# Reading a nanobody interface with a DNA repair methyltransferase

The target is methylated-DNA--protein-cysteine methyltransferase from Bacteria candidate phyla, possibly a single domain of it: MNKKSFKDKVLEIVANIPKGSTMTYKEVAIAAKSPRAFRAVGTIMAHNFNPKIPCHRVIKSSGQIGNYNRGGERKKQAILKQEKAI

The starting binder is a nanobody of 125 residues: QVQLQESGGGLVQPGGSLRLSCAASGFMFSIFAMSWVRQAPGEGREWVSYINFIGDRTYYADSVKGRFTIARDNVKNTLYLLMDSLKSDDTAVYYCARLRRASIDGRMEYGPGVWGQGTQVTVSS

Backbone model:
């Protein structure tokens, strides 16, 4: 049985968020079975530049969009609107 | 391809019990909230129950509260509806629904995005 690292779990979860949907950092941490590790999810997203991983679909639990390492919050918001996720 | 397949419907007497199942495939089931929705003959669709993605929060329509239990198995990618104390008014096609995760302007809006084919439940003497 292969054991996935927390980072691998996070990347797999985020890769499965479809266009038109979002998750919060907290929800990703919960889905990765480390419910308190939401800051670490944020760090993983900030360091991700693989376009197959849709990190723009991960937002704050407040509903605020949050930062985006490929153009900031406004770019992230524009992509999410184009995807009809918001 | 995203698919939801309901099963477990049938004919039961009033006061009887049934367990409905919904097998999910083609998506990561464990990150989606799910609902059961039913449609009686000649009626619109009526929401029955909701479960969040980890399974620790559930909600029910008043018409079924105390009689129906929603549950999920995120390992087997299966949603359940345990129906007890069935009445003739429960006769309907029951649908499994995958909910949207979109959140707009600080509001959480859930609504069905993907539907199963339905399973018939008939409660009659």

Residues are numbered sequentially along each chain, not by an antibody scheme. The site includes the target's helical residues E12, I13, N16, E27, I30 and A31, the loop between them, and further loop residues around I59 to I65 and K84 to I86.

The nanobody starts with all three binding loops engaged. In CDR1, M28 lies against target E12, I13 and N16, I31 against N16, I17 and M23, and F32 against P18. In CDR2, F53 covers target E27, I30 and A31, while I54 meets I30. In CDR3, R101 contacts target S21, T22 and M23 and forms a salt bridge with E27, and I104 touches target I86.

All structures and binding changes here are computed predictions, with no measurement to confirm them. Each design is compared with the baseline, the best design up to that point.

## Design 1: E109D

What happens when an acidic side chain in CDR3 is shortened by one carbon?

Result: E109D is predicted to leave binding about the same, and the baseline stands. Neither residue touches the target steadily. The pose shifts, however: the backbones of binder R100 and I104 gain hydrogen bonds to target S21 and E27, respectively, while binder R101 loses its M23 contact and E27 salt bridge. These changes may offset each other.

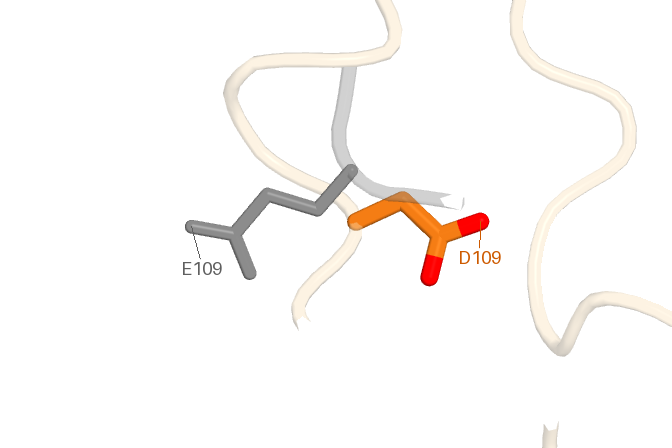
E109D is shown with the old side chain gray and the new one orange; target residues, blue in close-ups, are too distant to appear. Each close-up shows one of several predicted models, with close polar atoms joined by dashes; the discussion ignores those that don't recur across predictions.

## Design 2: S103I

How does a branched hydrophobic residue compare with a small polar serine in CDR3?

Result: S103I is predicted to boost binding greatly and enters the baseline. Serine only grazes target T22, A85 and I86. Isoleucine settles against target I59 and I86, and its backbone hydrogen-bonds to that of A85. Nearby, binder A102 meets A85, and binder R101 gains backbone hydrogen bonds to target S21 and T22 while leaving M23. Covering this hydrophobic patch probably helps anchor the loop.

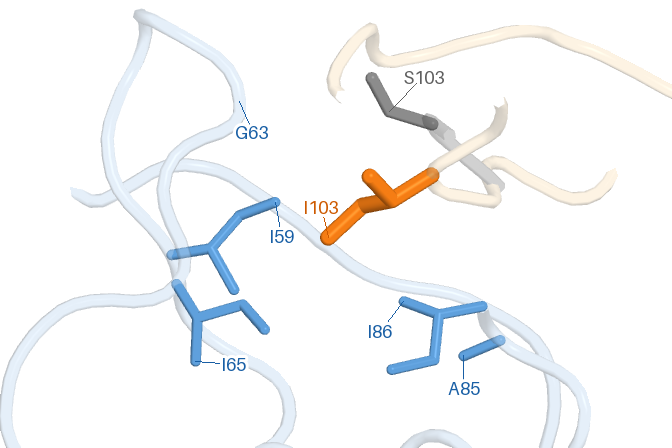
S103I is shown with target I59, G63, I65, A85 and I86.

## Design 3: F53R

What follows when an aromatic ring in CDR2 gives way to a positive charge?

Result: F53R is expected to reduce affinity sharply, so phenylalanine stays. Its ring lies across target M23, E27, I30 and A31, whereas the arginine design cannot be placed reliably. Although E27 offers an opposite charge, the patch is mostly nonpolar and probably suits arginine poorly.

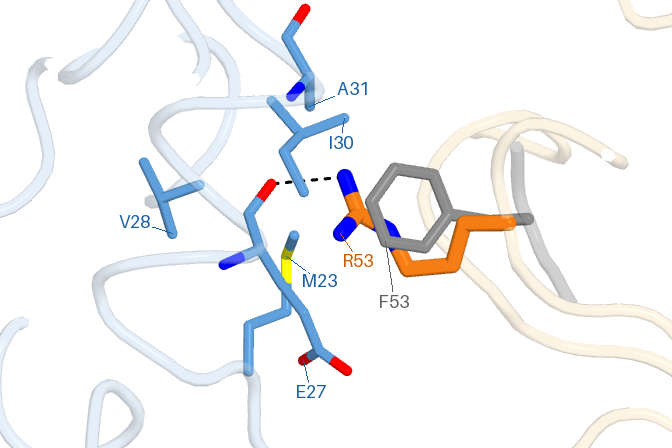
F53R appears beside target M23, E27, V28, I30 and A31.

## Design 4: I31L

Does it matter where the side chain branches at this CDR1 position?

Result: I31L is predicted to impair binding severely and is dropped. Isoleucine touches target N16 and M23; leucine keeps both and adds I13. The contacts do not explain the loss, though branching next to the backbone may help isoleucine fit or shape the loop.

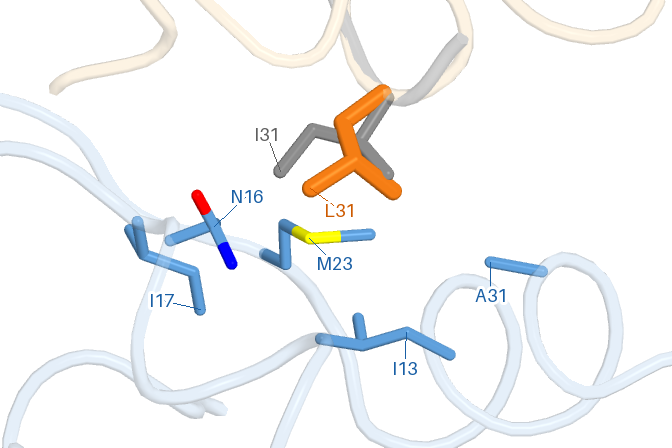
I31L is drawn among target I13, N16, I17, M23 and A31.

## Design 5: I103L

What does the same exchange of isomers do in CDR3?

Result: I103L is predicted to diminish binding, and the baseline keeps isoleucine. Leucine retains the contacts with target I59 and I86 and the backbone bond to A85, and also reaches G63. Meanwhile, binder M108 loses contact with target T24 and G63, suggesting that leucine displaces a neighbour.

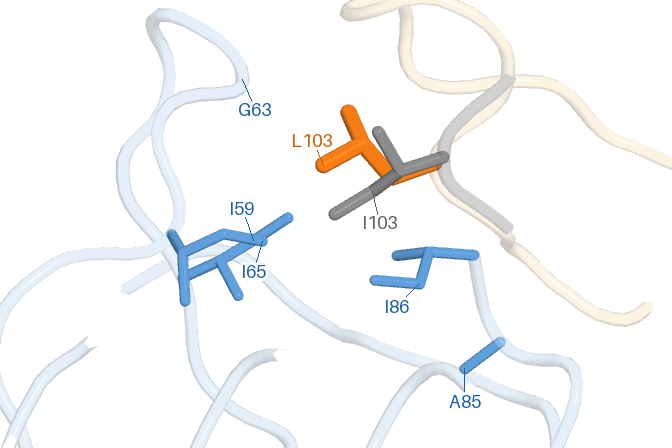
I103L is shown against target I59, G63, I65, A85 and I86.

## Design 6: R101K

How does lysine compare with arginine at this CDR3 position?

Result: R101K is expected to leave affinity essentially unchanged and is not adopted. Lysine reproduces the backbone hydrogen bonds to target S21 and T22 and the salt bridge with E27. Either long, positive side chain appears able to fill this role.

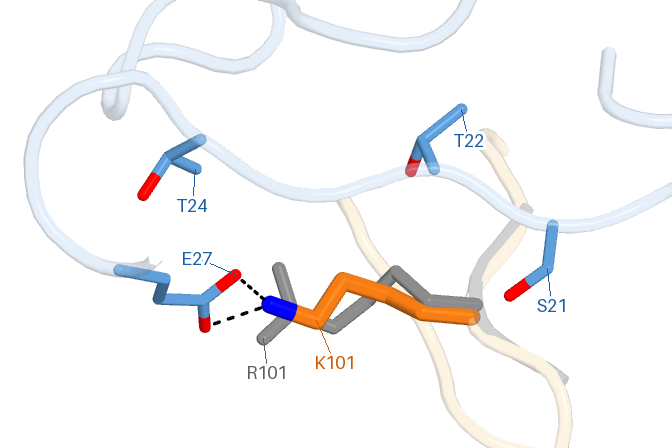
R101K appears with target S21, T22, T24 and E27.

## Design 7: F53V

What if the CDR2 ring is replaced by a small hydrophobic side chain?

Result: F53V is predicted to diminish binding greatly, leaving the baseline as it is. Phenylalanine spans target M23, E27, I30 and A31, but valine yields no dependable model of the complex. Hydrophobicity alone seems insufficient, as valine is probably too short to cover the patch.

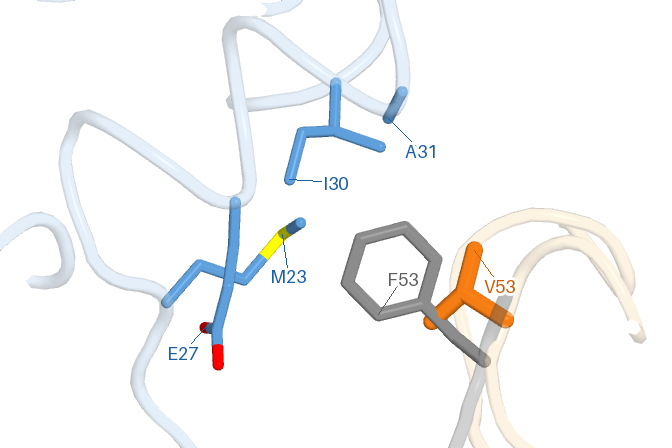
F53V is drawn with target M23, E27, I30 and A31.

## Design 8: A102L

What comes of enlarging the alanine between binder R101 and I103?

Result: A102L is expected to enhance affinity and joins S103I in the baseline. Both alanine and leucine rest against target A85, and binder M108 loses its contact with target T24. No new partner explains the gain, although leucine may bury more surface around A85.

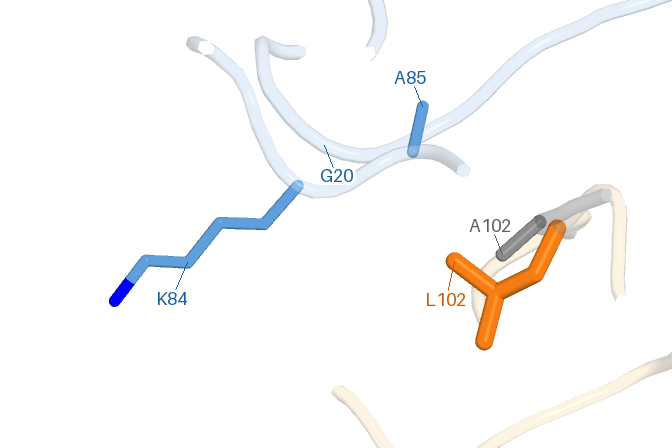
A102L is shown near target G20, K84 and A85.

## Design 9: R101N

How does a shorter, neutral amide fare in place of the CDR3 arginine?

Result: R101N is predicted to impair binding strongly and is set aside. Asparagine touches target T22 and hydrogen-bonds to its backbone and to E27, but the salt bridge and the bonds from this position's own backbone disappear.

Elsewhere, binder M28 leaves target E12, and binder L102 and I103 lose their contact and backbone bond, respectively, with target A85. New links from binder M108 to target T24 and binder Y110 to target E27 apparently cannot compensate.

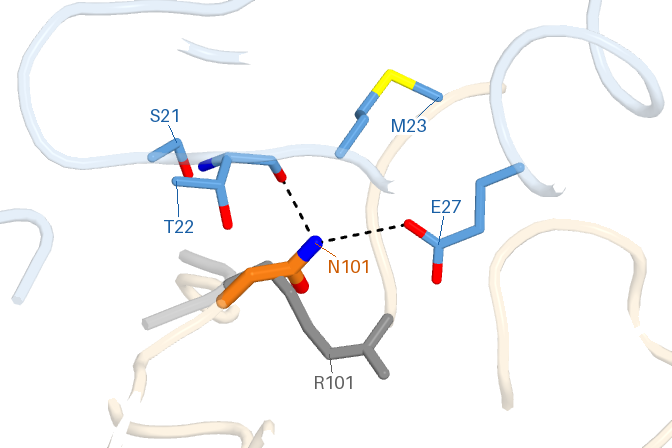
R101N appears beside target S21, T22, M23 and E27.

## Design 10: G111E

What happens when a flexible CDR3 glycine becomes glutamate?

Result: G111E is predicted to improve binding and is carried forward with S103I + A102L. Neither residue makes a lasting target contact, but binder M108 regains target T24. The effect is presumably indirect, perhaps because glutamate restricts the shapes the loop can adopt.

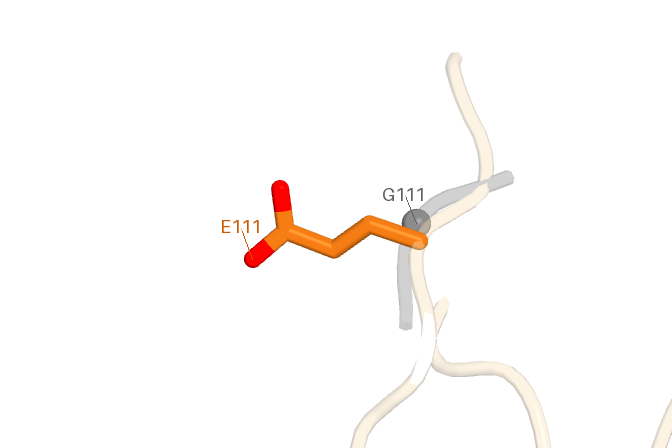
G111E is shown with no target residue close enough to draw.

## Design 11: F53L

How does leucine, sized between valine and phenylalanine, perform in CDR2?

Result: F53L is expected to reduce affinity, so the ring remains. Leucine keeps the contact with target E27 but loses M23, I30 and A31. A broad, flat side chain seems better able to reach across these nonpolar residues.

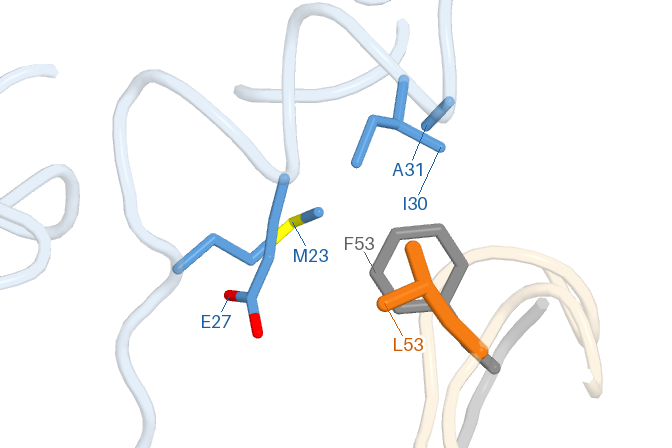
F53L is drawn beside target M23, E27, I30 and A31.

## Design 12: F32I

What does exchanging a ring for an aliphatic side chain do in CDR1?

Result: With F32I, predicted binding stays about level, and the baseline is unchanged. Isoleucine leans on target P18 as phenylalanine does. Binder I31 also gains target I17, and binder R98 reaches P18. Contact with this proline apparently does not require an aromatic ring.

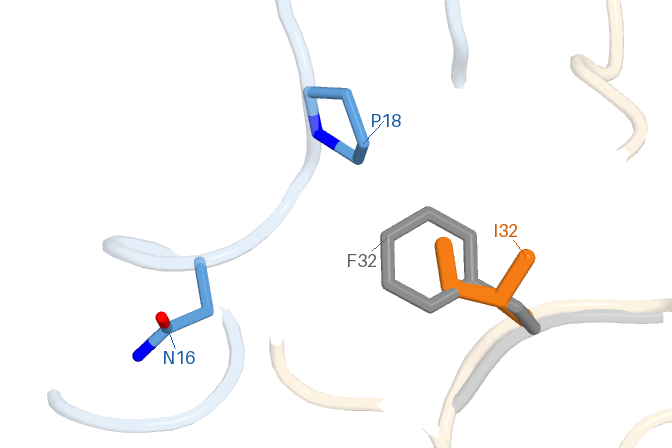
F32I appears with target N16 and P18.

## Design 13: G113D

What is the effect of making another CDR3 glycine acidic?

Result: G113D is expected to make little difference to affinity and is not kept. Neither residue engages the target consistently. Binder M108 picks up target S61 while binder R100 loses its packing against target S21, a trade that may roughly balance.

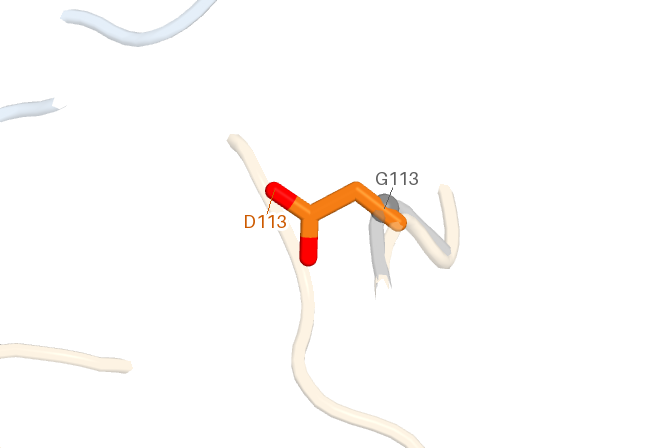
G113D is shown without target residues, as none lies near enough.

## Design 14: R101T

What if binder position 101 carries a short side chain with a hydroxyl group?

Result: R101T is predicted to diminish binding, and arginine stays. Threonine preserves the backbone hydrogen bonds to target S21 and T22, but loses arginine's additional bond to T22 and its salt bridge with E27. This suggests that the side chain contributes even when the backbone remains anchored.

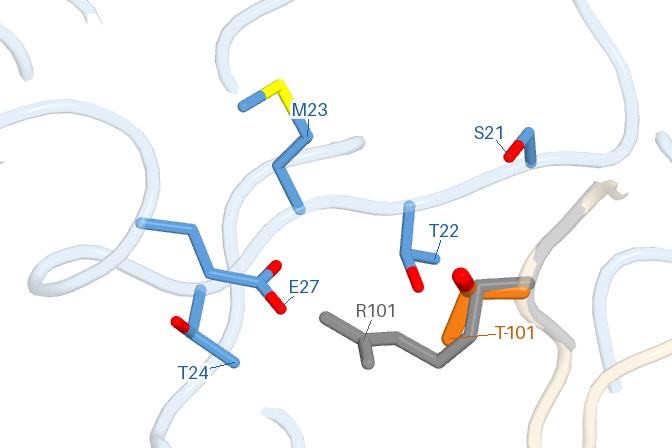
R101T is drawn with target S21, T22, M23, T24 and E27.

## Design 15: R101H

How does histidine's polar ring behave at the same position?

Result: R101H is predicted to impair binding and is not adopted. The backbone bonds persist, and histidine bonds to the backbone of target T22 in place of arginine's side-chain bond to that residue. The E27 salt bridge disappears, as does the contact of binder M108 with target T24. Being shorter and mostly uncharged at neutral pH, histidine is probably a poorer partner for E27.

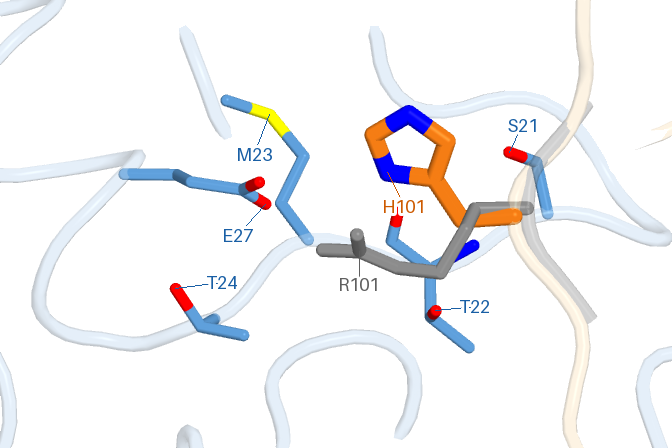
R101H appears among target S21, T22, M23, T24 and E27.

## Design 16: M108Y

What happens when a flexible CDR3 methionine becomes tyrosine?

Result: M108Y is expected to reduce affinity, so methionine is retained. Tyrosine keeps the contacts with target T24 and G63, adds I59 and S61, and hydrogen-bonds to the backbones of K60, S61 and G63. These richer contacts do not explain the outcome. Accommodating the ring or stripping water from its hydroxyl may cost more than they return.

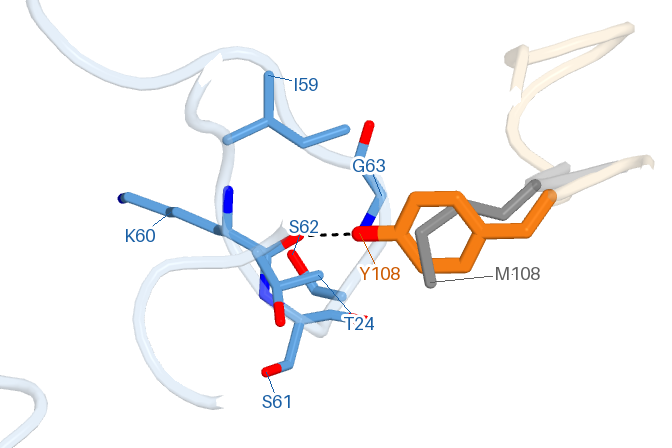
M108Y is shown with target T24, I59, K60, S61, S62 and G63.

## Design 17: R101N

How does asparagine fare now that the baseline includes G111E?

Result: R101N is again predicted to impair binding, though less severely than against the earlier baseline, and is left out. This time the backbone bonds to target S21 and T22 survive, while the side-chain bond to T22 and the E27 salt bridge are lost. G111E may help the loop hold its position, without replacing the missing charge pair.

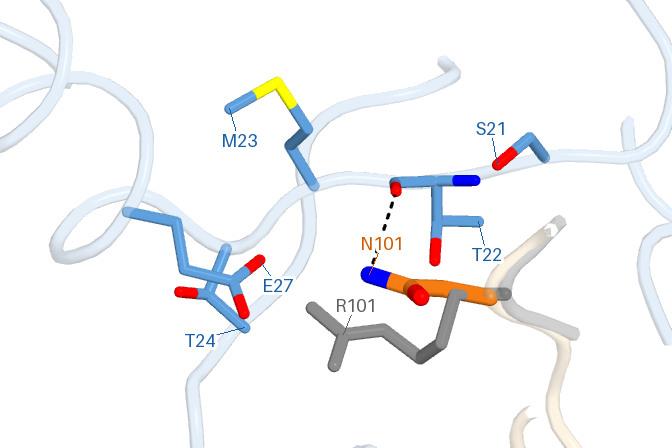
R101N is drawn near target S21, T22, M23, T24 and E27.

## Design 18: M108L

What does a branched side chain of similar size do in place of binder M108?

Result: M108L is predicted to leave binding much as it is, and the baseline holds. Leucine keeps target G63 and exchanges T24 for S61. A medium-sized nonpolar residue seems to suit this spot with either set of neighbours.

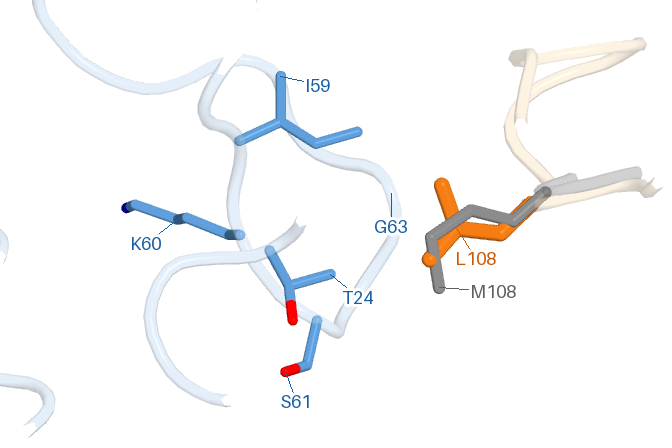
M108L appears beside target T24, I59, K60, S61 and G63.

## The overall best design

The best design carries A102L + S103I + G111E, all in CDR3, and is predicted to improve binding greatly over the start, with a confidently modelled interface.

Its sequence is: QVQLQESGGGLVQPGGSLRLSCAASGFMFSIFAMSWVRQAPGEGREWVSYINFIGDRTYYADSVKGRFTIARDNVKNTLYLLMDSLKSDDTAVYYCARLRRLIIDGRMEYEPGVWGQGTQVTVSS

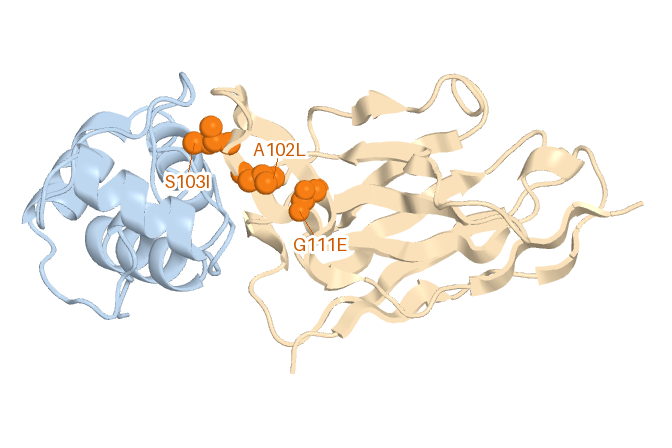
The whole final complex shows the target in pale blue and the binder in pale orange, with the side chains of A102L + S103I + G111E as orange spheres.

## What this target wants from a binder

The predictions favor well-shaped hydrophobic side chains on either side of a polar anchor. Binder F53 spreads across target M23, E27, I30 and A31, and binder I31 sits against target N16 and M23. In CDR3, I103 covers target I59 and I86, with leucine preferred to alanine at 102 beside target A85. Between these patches, binder position 101 bonds through its backbone to target S21 and T22 and does best with arginine or lysine to pair with E27. Glutamate at binder 111 is favored despite making no steady contact.

The models leave some freedom in the binder, accepting isoleucine at 32, leucine at 108 and aspartate at 109 or 113. They disfavor arginine or smaller aliphatic residues at 53, shorter neutral residues at 101, leucine in place of isoleucine at 31 or 103, and tyrosine at 108, even where the substitute touches more of the target.